# Side-chain swaps in a minibinder for ribosomal RNA small subunit methyltransferase G

A phenylalanine near the end of the target chain, a helical turn away from a lysine, marks a site where nonpolar and positively charged side chains mingle. The target is ribosomal RNA small subunit methyltransferase G from Bacillota, and the binder is a helical minibinder of 82 residues.

Target sequence: MSKEEFIELLKNKGIILSDKQIEQFDKYFKLLVEWNEKMNLTAITDEESVYLKHFYDSITIAFDFEFASQSIVDVGAGAGFPSIPLKIIYPDLKVTIVDSLTKRITFLNHLFGALELTNCKAISARAEEYAKENREKCDVVMARAVARLNILDELCLPLVKVGGYFLSLKGLKADEELNEAKKGIGILGGKVGSVNDFTLTNDNHRSNIIIKKVKATPNKYPRMFAKIKKQPL

Starting binder: MSFEDAMFRFGKLMKEMIREVGSFPVRNRDDLVELMRREAKAFFEANGVPFVEDEFDERAMFLFVEWVDDMEEALLRALRRR

Folding the sequences together gives this model.
Amino acid sequence: MSKEEFIELLKNKGIILSDKQIEQFDKYFKLLVEWNEKMNLTAITDEESVYLKHFYDSITIAFDFEFASQSIVDVGAGAGFPSIPLKIIYPDLKVTIVDSLTKRITFLNHLFGALELTNCKAISARAEEYAKENREKCDVVMARAVARLNILDELCLPLVKVGGYFLSLKGLKADEELNEAKKGIGILGGKVGSVNDFTLTNDNHRSNIIIKKVKATPNKYPRMFAKIKKQPL
Amino acid sequence: MSFEDAMFRFGKLMKEMIREVGSFPVRNRDDLVELMRREAKAFFEANGVPFVEDEFDERAMFLFVEWVDDMEEALLRALRRR
Repeated sequence: MSKEEFIELLKNKGIILSDKQIEQFDKYFKLLVEWNEKMNLTAITDEESVYLKHFYDSITIAFDFEFASQSIVDVGAGAGFPSIPLKIIYPDLKVTIVDSLTKRITFLNHLFGALELTNCKAISARAEEYAKENREKCDVVMARAVARLNILDELCLPLVKVGGYFLSLKGLKADEELNEAKKGIGILGGKVGSVNDFTLTNDNHRSNIIIKKVKATPNKYPRMFAKIKKQPL
Repeated sequence: MSFEDAMFRFGKLMKEMIREVGSFPVRNRDDLVELMRREAKAFFEANGVPFVEDEFDERAMFLFVEWVDDMEEALLRALRRR
């Protein structure tokens, strides 16, 4: 996906980038490549793949969910995906990134300054430990991960206010994982709102799942990670 | 080398490992994940880094999401060749 295609496809979805936002994405790409030479932030470094598989892919959730000024916790965001592309487009978002890899936190702190992003912070922590100290405080939790949905639900749903949302960005068909996770989602206080299956412009499959937080998560959750992994809800 | 450094260095090797999946008896995603964990353990040990499965798994689920398309394509190729 060229920069020109990126701008045009977003325009077709009703997202018109300002000159400042276009410059922010260009700088994000350049910083990502520069820092990746010194530390391993991403396996995807060519410009067209970064614009498709990082920037555009991250933004696809905005086609099905209305962002404005929400407080967001992004679990395991790595080099800032999906939350920072969304923060560029919706500058009033309040973003907290949680990642257990310290080199990524160092990059993110530099990125926030370089892109002039306000109300952004990055925290070095494990997802389940952060959730214990930050129960039901955010409007939206986001995760882009290869873990099964029933594992992600217990890491993420405890963070979300009742009336808020968990947004799960998955790369593969979600049907089996949704069926497997349905009981656990209910236990954790969530309800599946929508499942949006699509392909990126290069036929890579995506499934964006929106889970509404409809009641409080019981205090026993999240459990220790070893328990979550071995006996997912 | 630290545990975190080993995670990042193994990530650079994953693309080559994913290409080799068609030569292994992989039938589903769980088999692929187990193969990748086994290869990571061998890589960590060869570099003098103790392999701790739960620490690897916690970091891997977020670090390796970029490989999901490569993993799916490799799995489909392996299934078609059998």

Every structure and outcome here is a model's prediction, and none comes from an experiment. Each candidate carries one swap in the binder and is compared with the parent, the best design so far.

## Asp69Lys

Does the Asp69Lys candidate bind the target more tightly than the parent?

Prediction: No; binding is far weaker. In the binder's third helix, Asp69 forms salt bridges with target Lys53 and Arg206. With lysine there, the binder cannot be placed reliably, plausibly because like charges now repel.

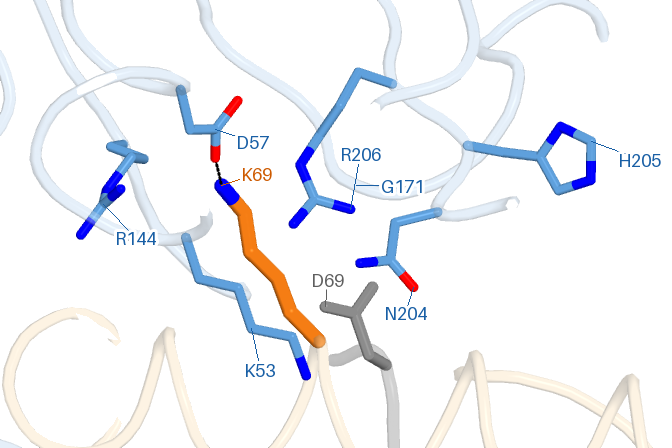
Asp69Lys near target Lys53, Asn204 and Arg206, with the old side chain gray, the new one orange and target residues blue. Only one of the repeated predictions is pictured each time, with dashes for its possible hydrogen bonds; the text goes by what most predictions agree on, which may be fewer bonds.

## Asp54Arg

Is Asp54Arg predicted to bind more strongly?

Prediction: No, it appears to bind far more weakly. Binder Asp54, in the third helix, pairs with target Lys229. The arginine candidate has no dependable bound position, so repulsion from that lysine is only an inference.

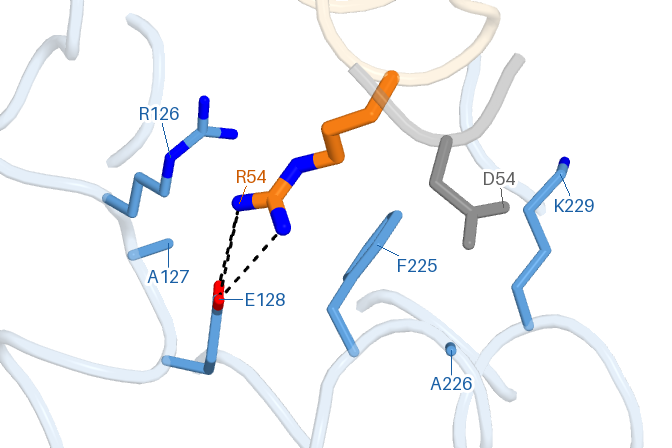
Asp54Arg beside target Arg126, Ala226 and Lys229.

## Phe62Leu

Is the binder worse than the parent after Phe62Leu?

Prediction: Yes, it binds far worse. Phe62 reaches from the third helix to target Val75, Gly76 and Ala145. Leucine is also nonpolar, yet no trustworthy complex emerges, suggesting that this spot needs the ring's size or flat shape.

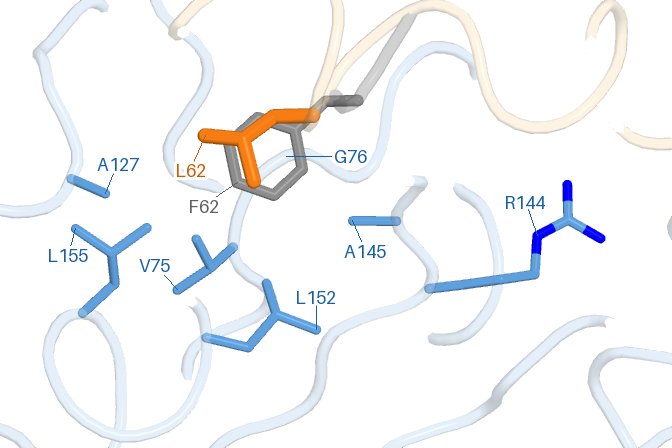
Phe62Leu among target Val75, Gly76 and Ala145.

## Glu53Phe

Would ordering Glu53Phe give me a better binder?

Prediction: No, a worse one. Glu53, in the third helix, makes a salt bridge with target Lys229, which phenylalanine merely grazes. New contacts elsewhere, including binder Phe62 against target Leu152, apparently cannot offset losing this bridge and the one from binder Asp69 to target Arg206.

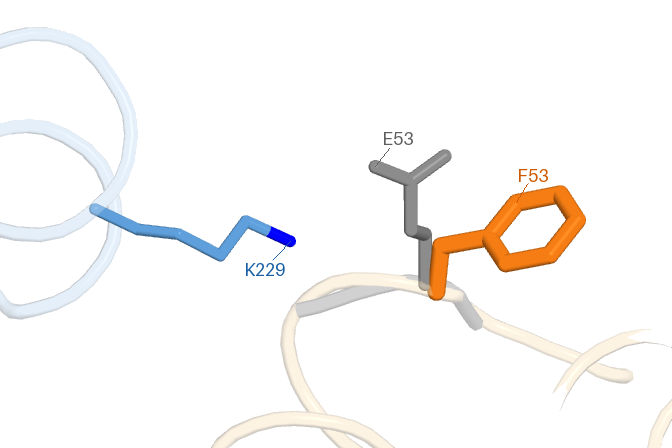
Glu53Phe next to target Lys229.

## Leu63Arg

Does Leu63Arg bind more tightly than the parent?

Prediction: No; binding is much weaker. Leu63, in the third helix, rests against target Leu101. Arginine leaves the binder's placement uncertain, perhaps because it brings a positive charge into a nonpolar contact near target Arg104 and Arg144.

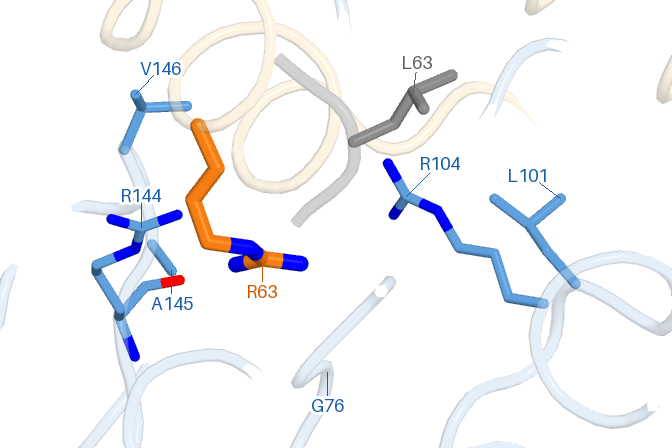
Leu63Arg laid onto the parent's pose, near target Leu101, Arg104 and Arg144.

## Glu4Leu

Is Glu4Leu expected to bind more strongly?

Prediction: No, it appears to bind more weakly. Glu4, in the first helix, touches target Leu101 and hydrogen-bonds to target Thr102 and the backbone of Thr102 and Lys103. Leucine keeps only the Leu101 contact, and binder Asp5 also loses its salt bridge to Lys103. The missing polar links probably explain the drop.

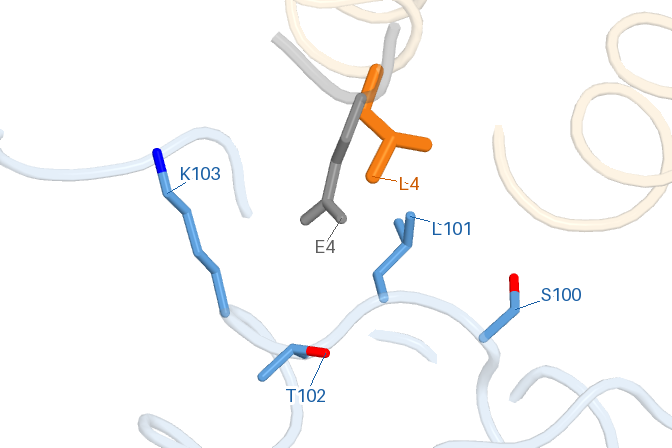
Glu4Leu alongside target Leu101, Thr102 and Lys103.

## Asp30Ile

Is the binder worse after Asp30Ile?

Prediction: No, it binds about the same. Asp30, in the second helix, pairs with target Arg148, whereas isoleucine finds no lasting partner. That salt bridge seems to contribute little, and the starting design remains the parent.

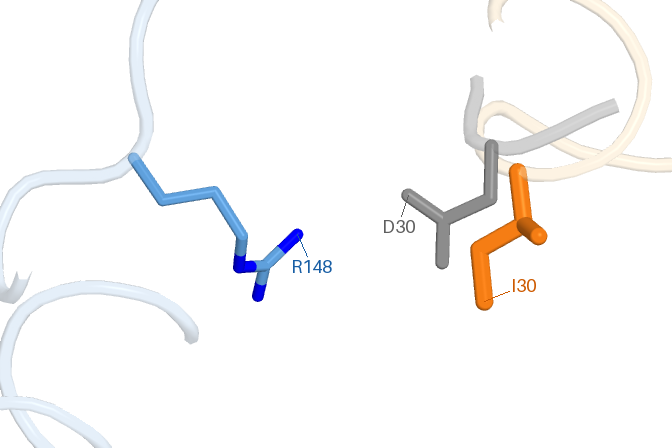
Asp30Ile near target Arg148.

## Arg9Ala

Would Arg9Ala give me a better binder than I have now?

Prediction: Yes, a better binder. Neither side chain at this first-helix position consistently touches the target, so contacts do not explain the gain. Alanine may steady the helix, or shedding positive charge may suit this basic site. The swap is carried forward.

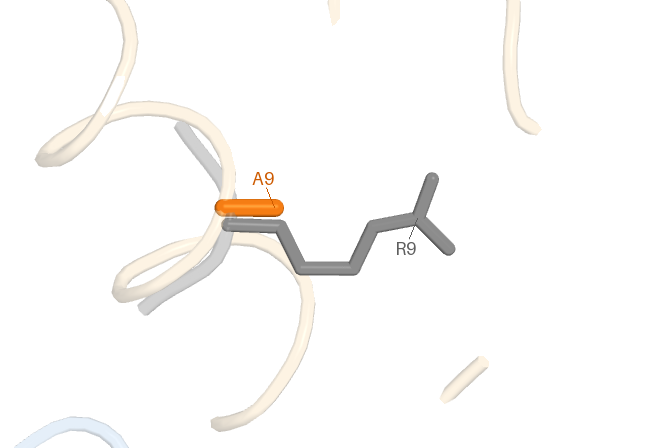
Arg9Ala, with no target residue close enough to be drawn.

## Val65Lys

Does Val65Lys bind more tightly than the new parent?

Prediction: No; binding is far weaker. Val65, in the third helix, nestles against target Arg144, Ala145 and Val146. Lysine loses Val146 and brings its charge close to Arg144, probably adding repulsion to a poorer fit.

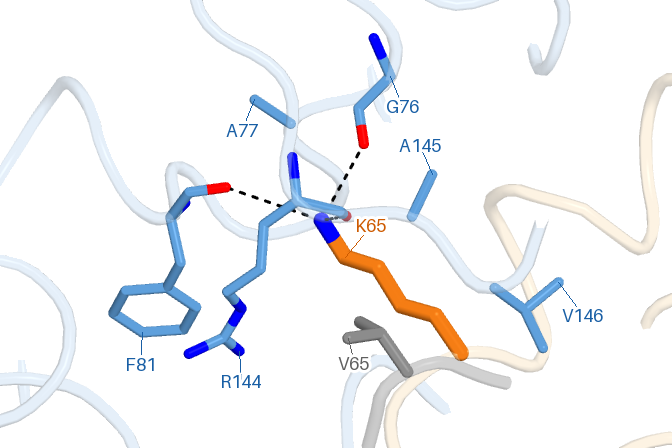
Val65Lys beside target Arg144, Ala145 and Val146.

## Asp5Glu

Is Asp5Glu predicted to bind more strongly?

Prediction: No, it appears comparable. Asp5, in the first helix, forms a salt bridge with target Lys103, while the longer glutamate only brushes it. The bridge seems dispensable, at least while an acid stays here. The parent keeps aspartate.

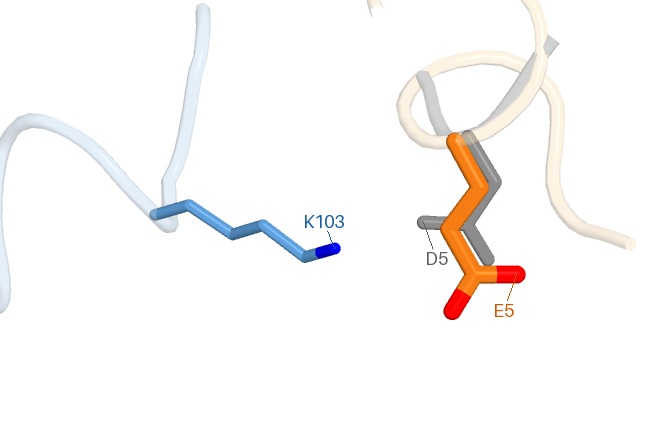
Asp5Glu next to target Lys103.

## Asp69Glu

Is the binder worse than the parent after Asp69Glu?

Prediction: No, it binds about the same. Glutamate keeps the bridge to target Arg206, gives up the contacts with target Lys53 and Asn204, and approaches the target's negatively charged Asp57. Set beside the lysine candidate, this suggests that charge matters more than length here. Asp69 stays.

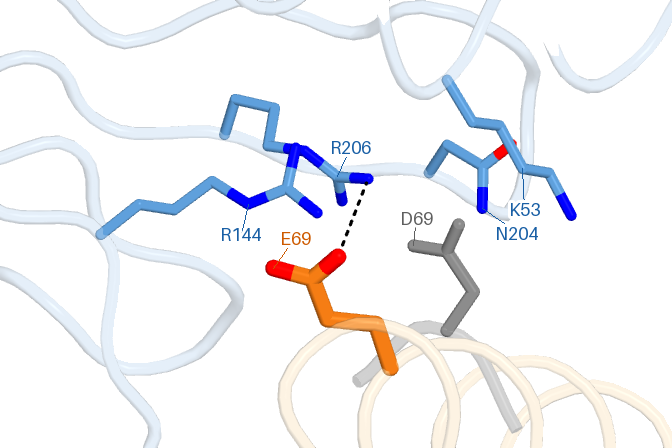
Asp69Glu among target Lys53, Asn204 and Arg206.

## Glu66Asp

Would ordering Glu66Asp give me a better binder?

Prediction: Yes, a better one. Glu66, in the third helix, hydrogen-bonds to target Thr42 and the Ala43 backbone and leans on target His54. The shorter aspartate instead forms a salt bridge with target Arg144, while binder Phe8 gains a backbone hydrogen bond to target Asn40. Either may contribute, and this candidate becomes the parent.

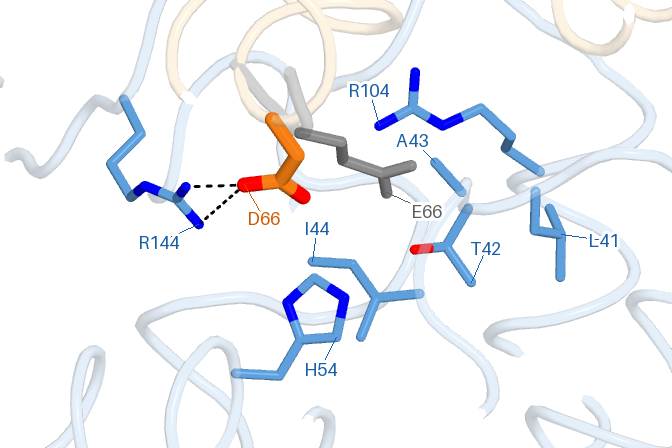
Glu66Asp near target Thr42, Ala43, His54 and Arg144.

## Asp5Glu with Asp66 in place

Does Asp5Glu bind more tightly than this parent?

Prediction: No, binding is essentially unchanged. The salt bridge to target Lys103 again fades to a glancing touch, and binder Glu72 leaves target Leu172. Neither loss seems costly, but the swap is not kept.

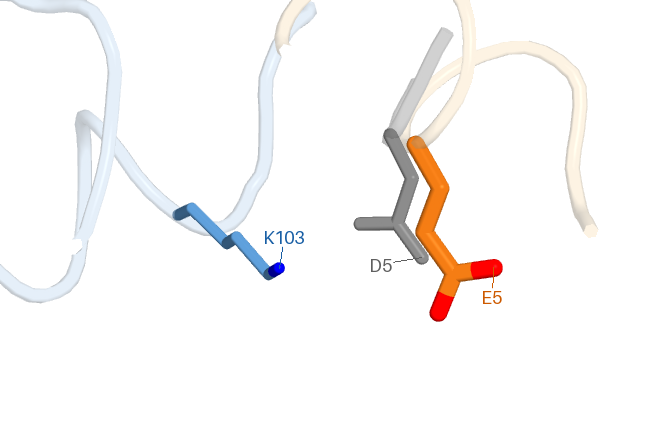
Asp5Glu beside target Lys103.

## Met61Ile

Is Met61Ile predicted to bind more strongly?

Prediction: No, it appears to bind more weakly. Met61, in the third helix, lies against target Ala147, Leu155 and Phe225, and its backbone hydrogen-bonds to that of target Val146. Isoleucine keeps all but Leu155, suggesting that methionine's longer, unbranched reach matters. Binder Glu4 and Phe8 also lose contacts, which may add to the cost.

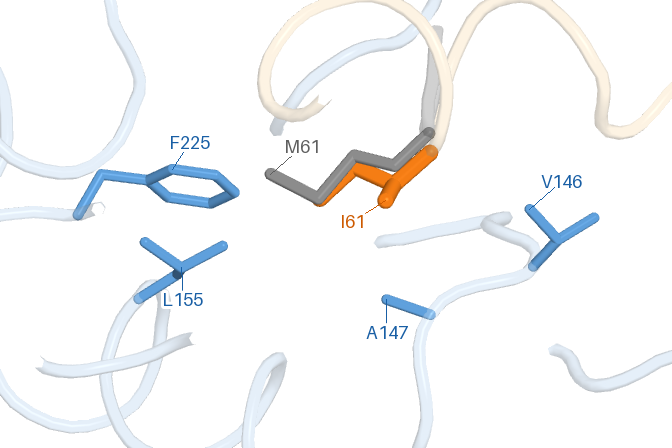
Met61Ile among target Val146, Ala147, Leu155 and Phe225.

## Asp70Glu

Is the binder worse after Asp70Glu?

Prediction: No, it binds better. Both acids bridge from the third helix to target Lys53, but glutamate also settles against that lysine and target Ile44, a likely benefit of its extra carbon. Binder Asp66 meanwhile leaves target Arg144 for Thr42 and the Ala43 backbone, so that salt bridge appears unnecessary. The swap is carried forward.

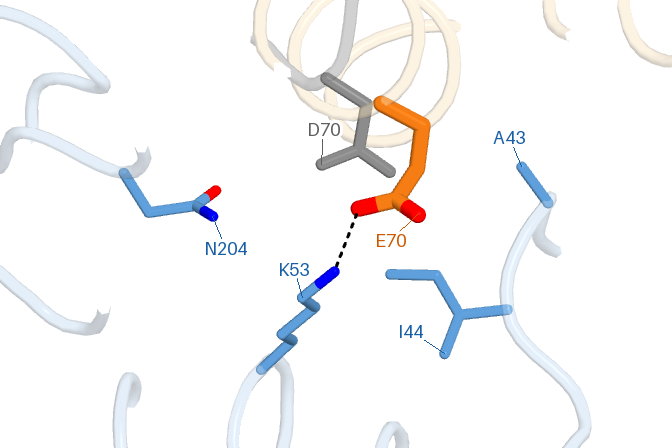
Asp70Glu alongside target Ala43, Ile44 and Lys53.

## Trp67Thr

Would Trp67Thr give me a better binder than I have now?

Prediction: No, an equivalent binder. Trp67, in the third helix, covers the target loop from Asn40 to Ala43, while threonine reaches only Ala43. New hydrogen bonds from binder Gly11 and Lys15 to that loop may compensate. The parent keeps tryptophan.

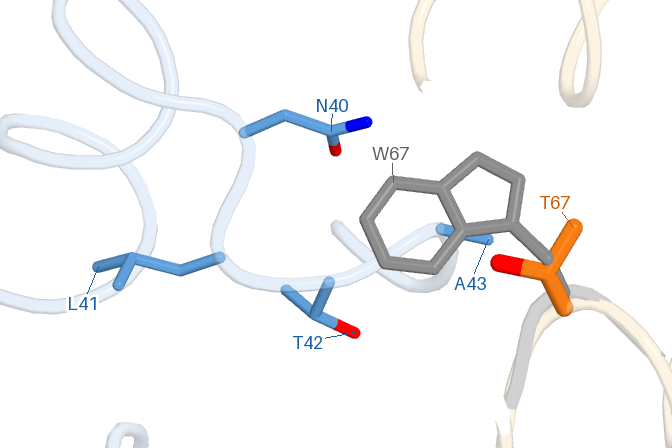
Trp67Thr beside target Asn40, Leu41, Thr42 and Ala43.

## Arg9Ala + Glu66Asp + Asp70Glu

The best design combines these three swaps and is predicted to bind far better than the start, with a confidently modelled interface.

Final binder: MSFEDAMFAFGKLMKEMIREVGSFPVRNRDDLVELMRREAKAFFEANGVPFVEDEFDERAMFLFVDWVDEMEEALLRALRRR

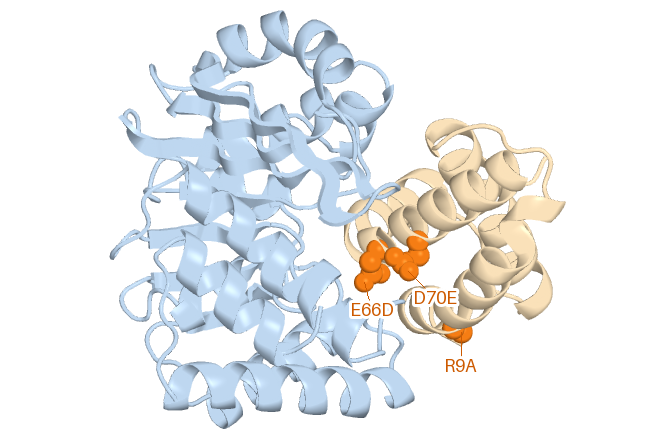
The whole final complex, with the target pale blue, the binder pale orange and side chains that differ from the start as orange spheres.

## What does this target want from a binder?

The predictions favor a third helix with a closely fitted nonpolar center: long, flexible Met61 reaching target Leu155 and Phe225, aromatic Phe62 on target Val75 and Gly76, Leu63 on target Leu101, and compact Val65 on target Ala145 and Val146. Even the conservative swaps at 61 and 62 are predicted to weaken binding.

Around that center they favor acids: binder Glu53 and Asp54 facing target Lys229, aspartate or glutamate at 69 facing target Arg206, and Glu4 hydrogen-bonding to target Thr102 and Lys103. Length can matter, with the shorter acid preferred at binder position 66 and the longer at 70. Away from the interface, alanine is favored over arginine at 9, while binder positions 5, 30 and 67 tolerate the swaps tried.

The predictions argue against replacing Glu4 or Glu53 with nonpolar side chains, and most strongly against trading the Phe62 ring for leucine or putting positive charge at binder positions 54, 63, 65 or 69.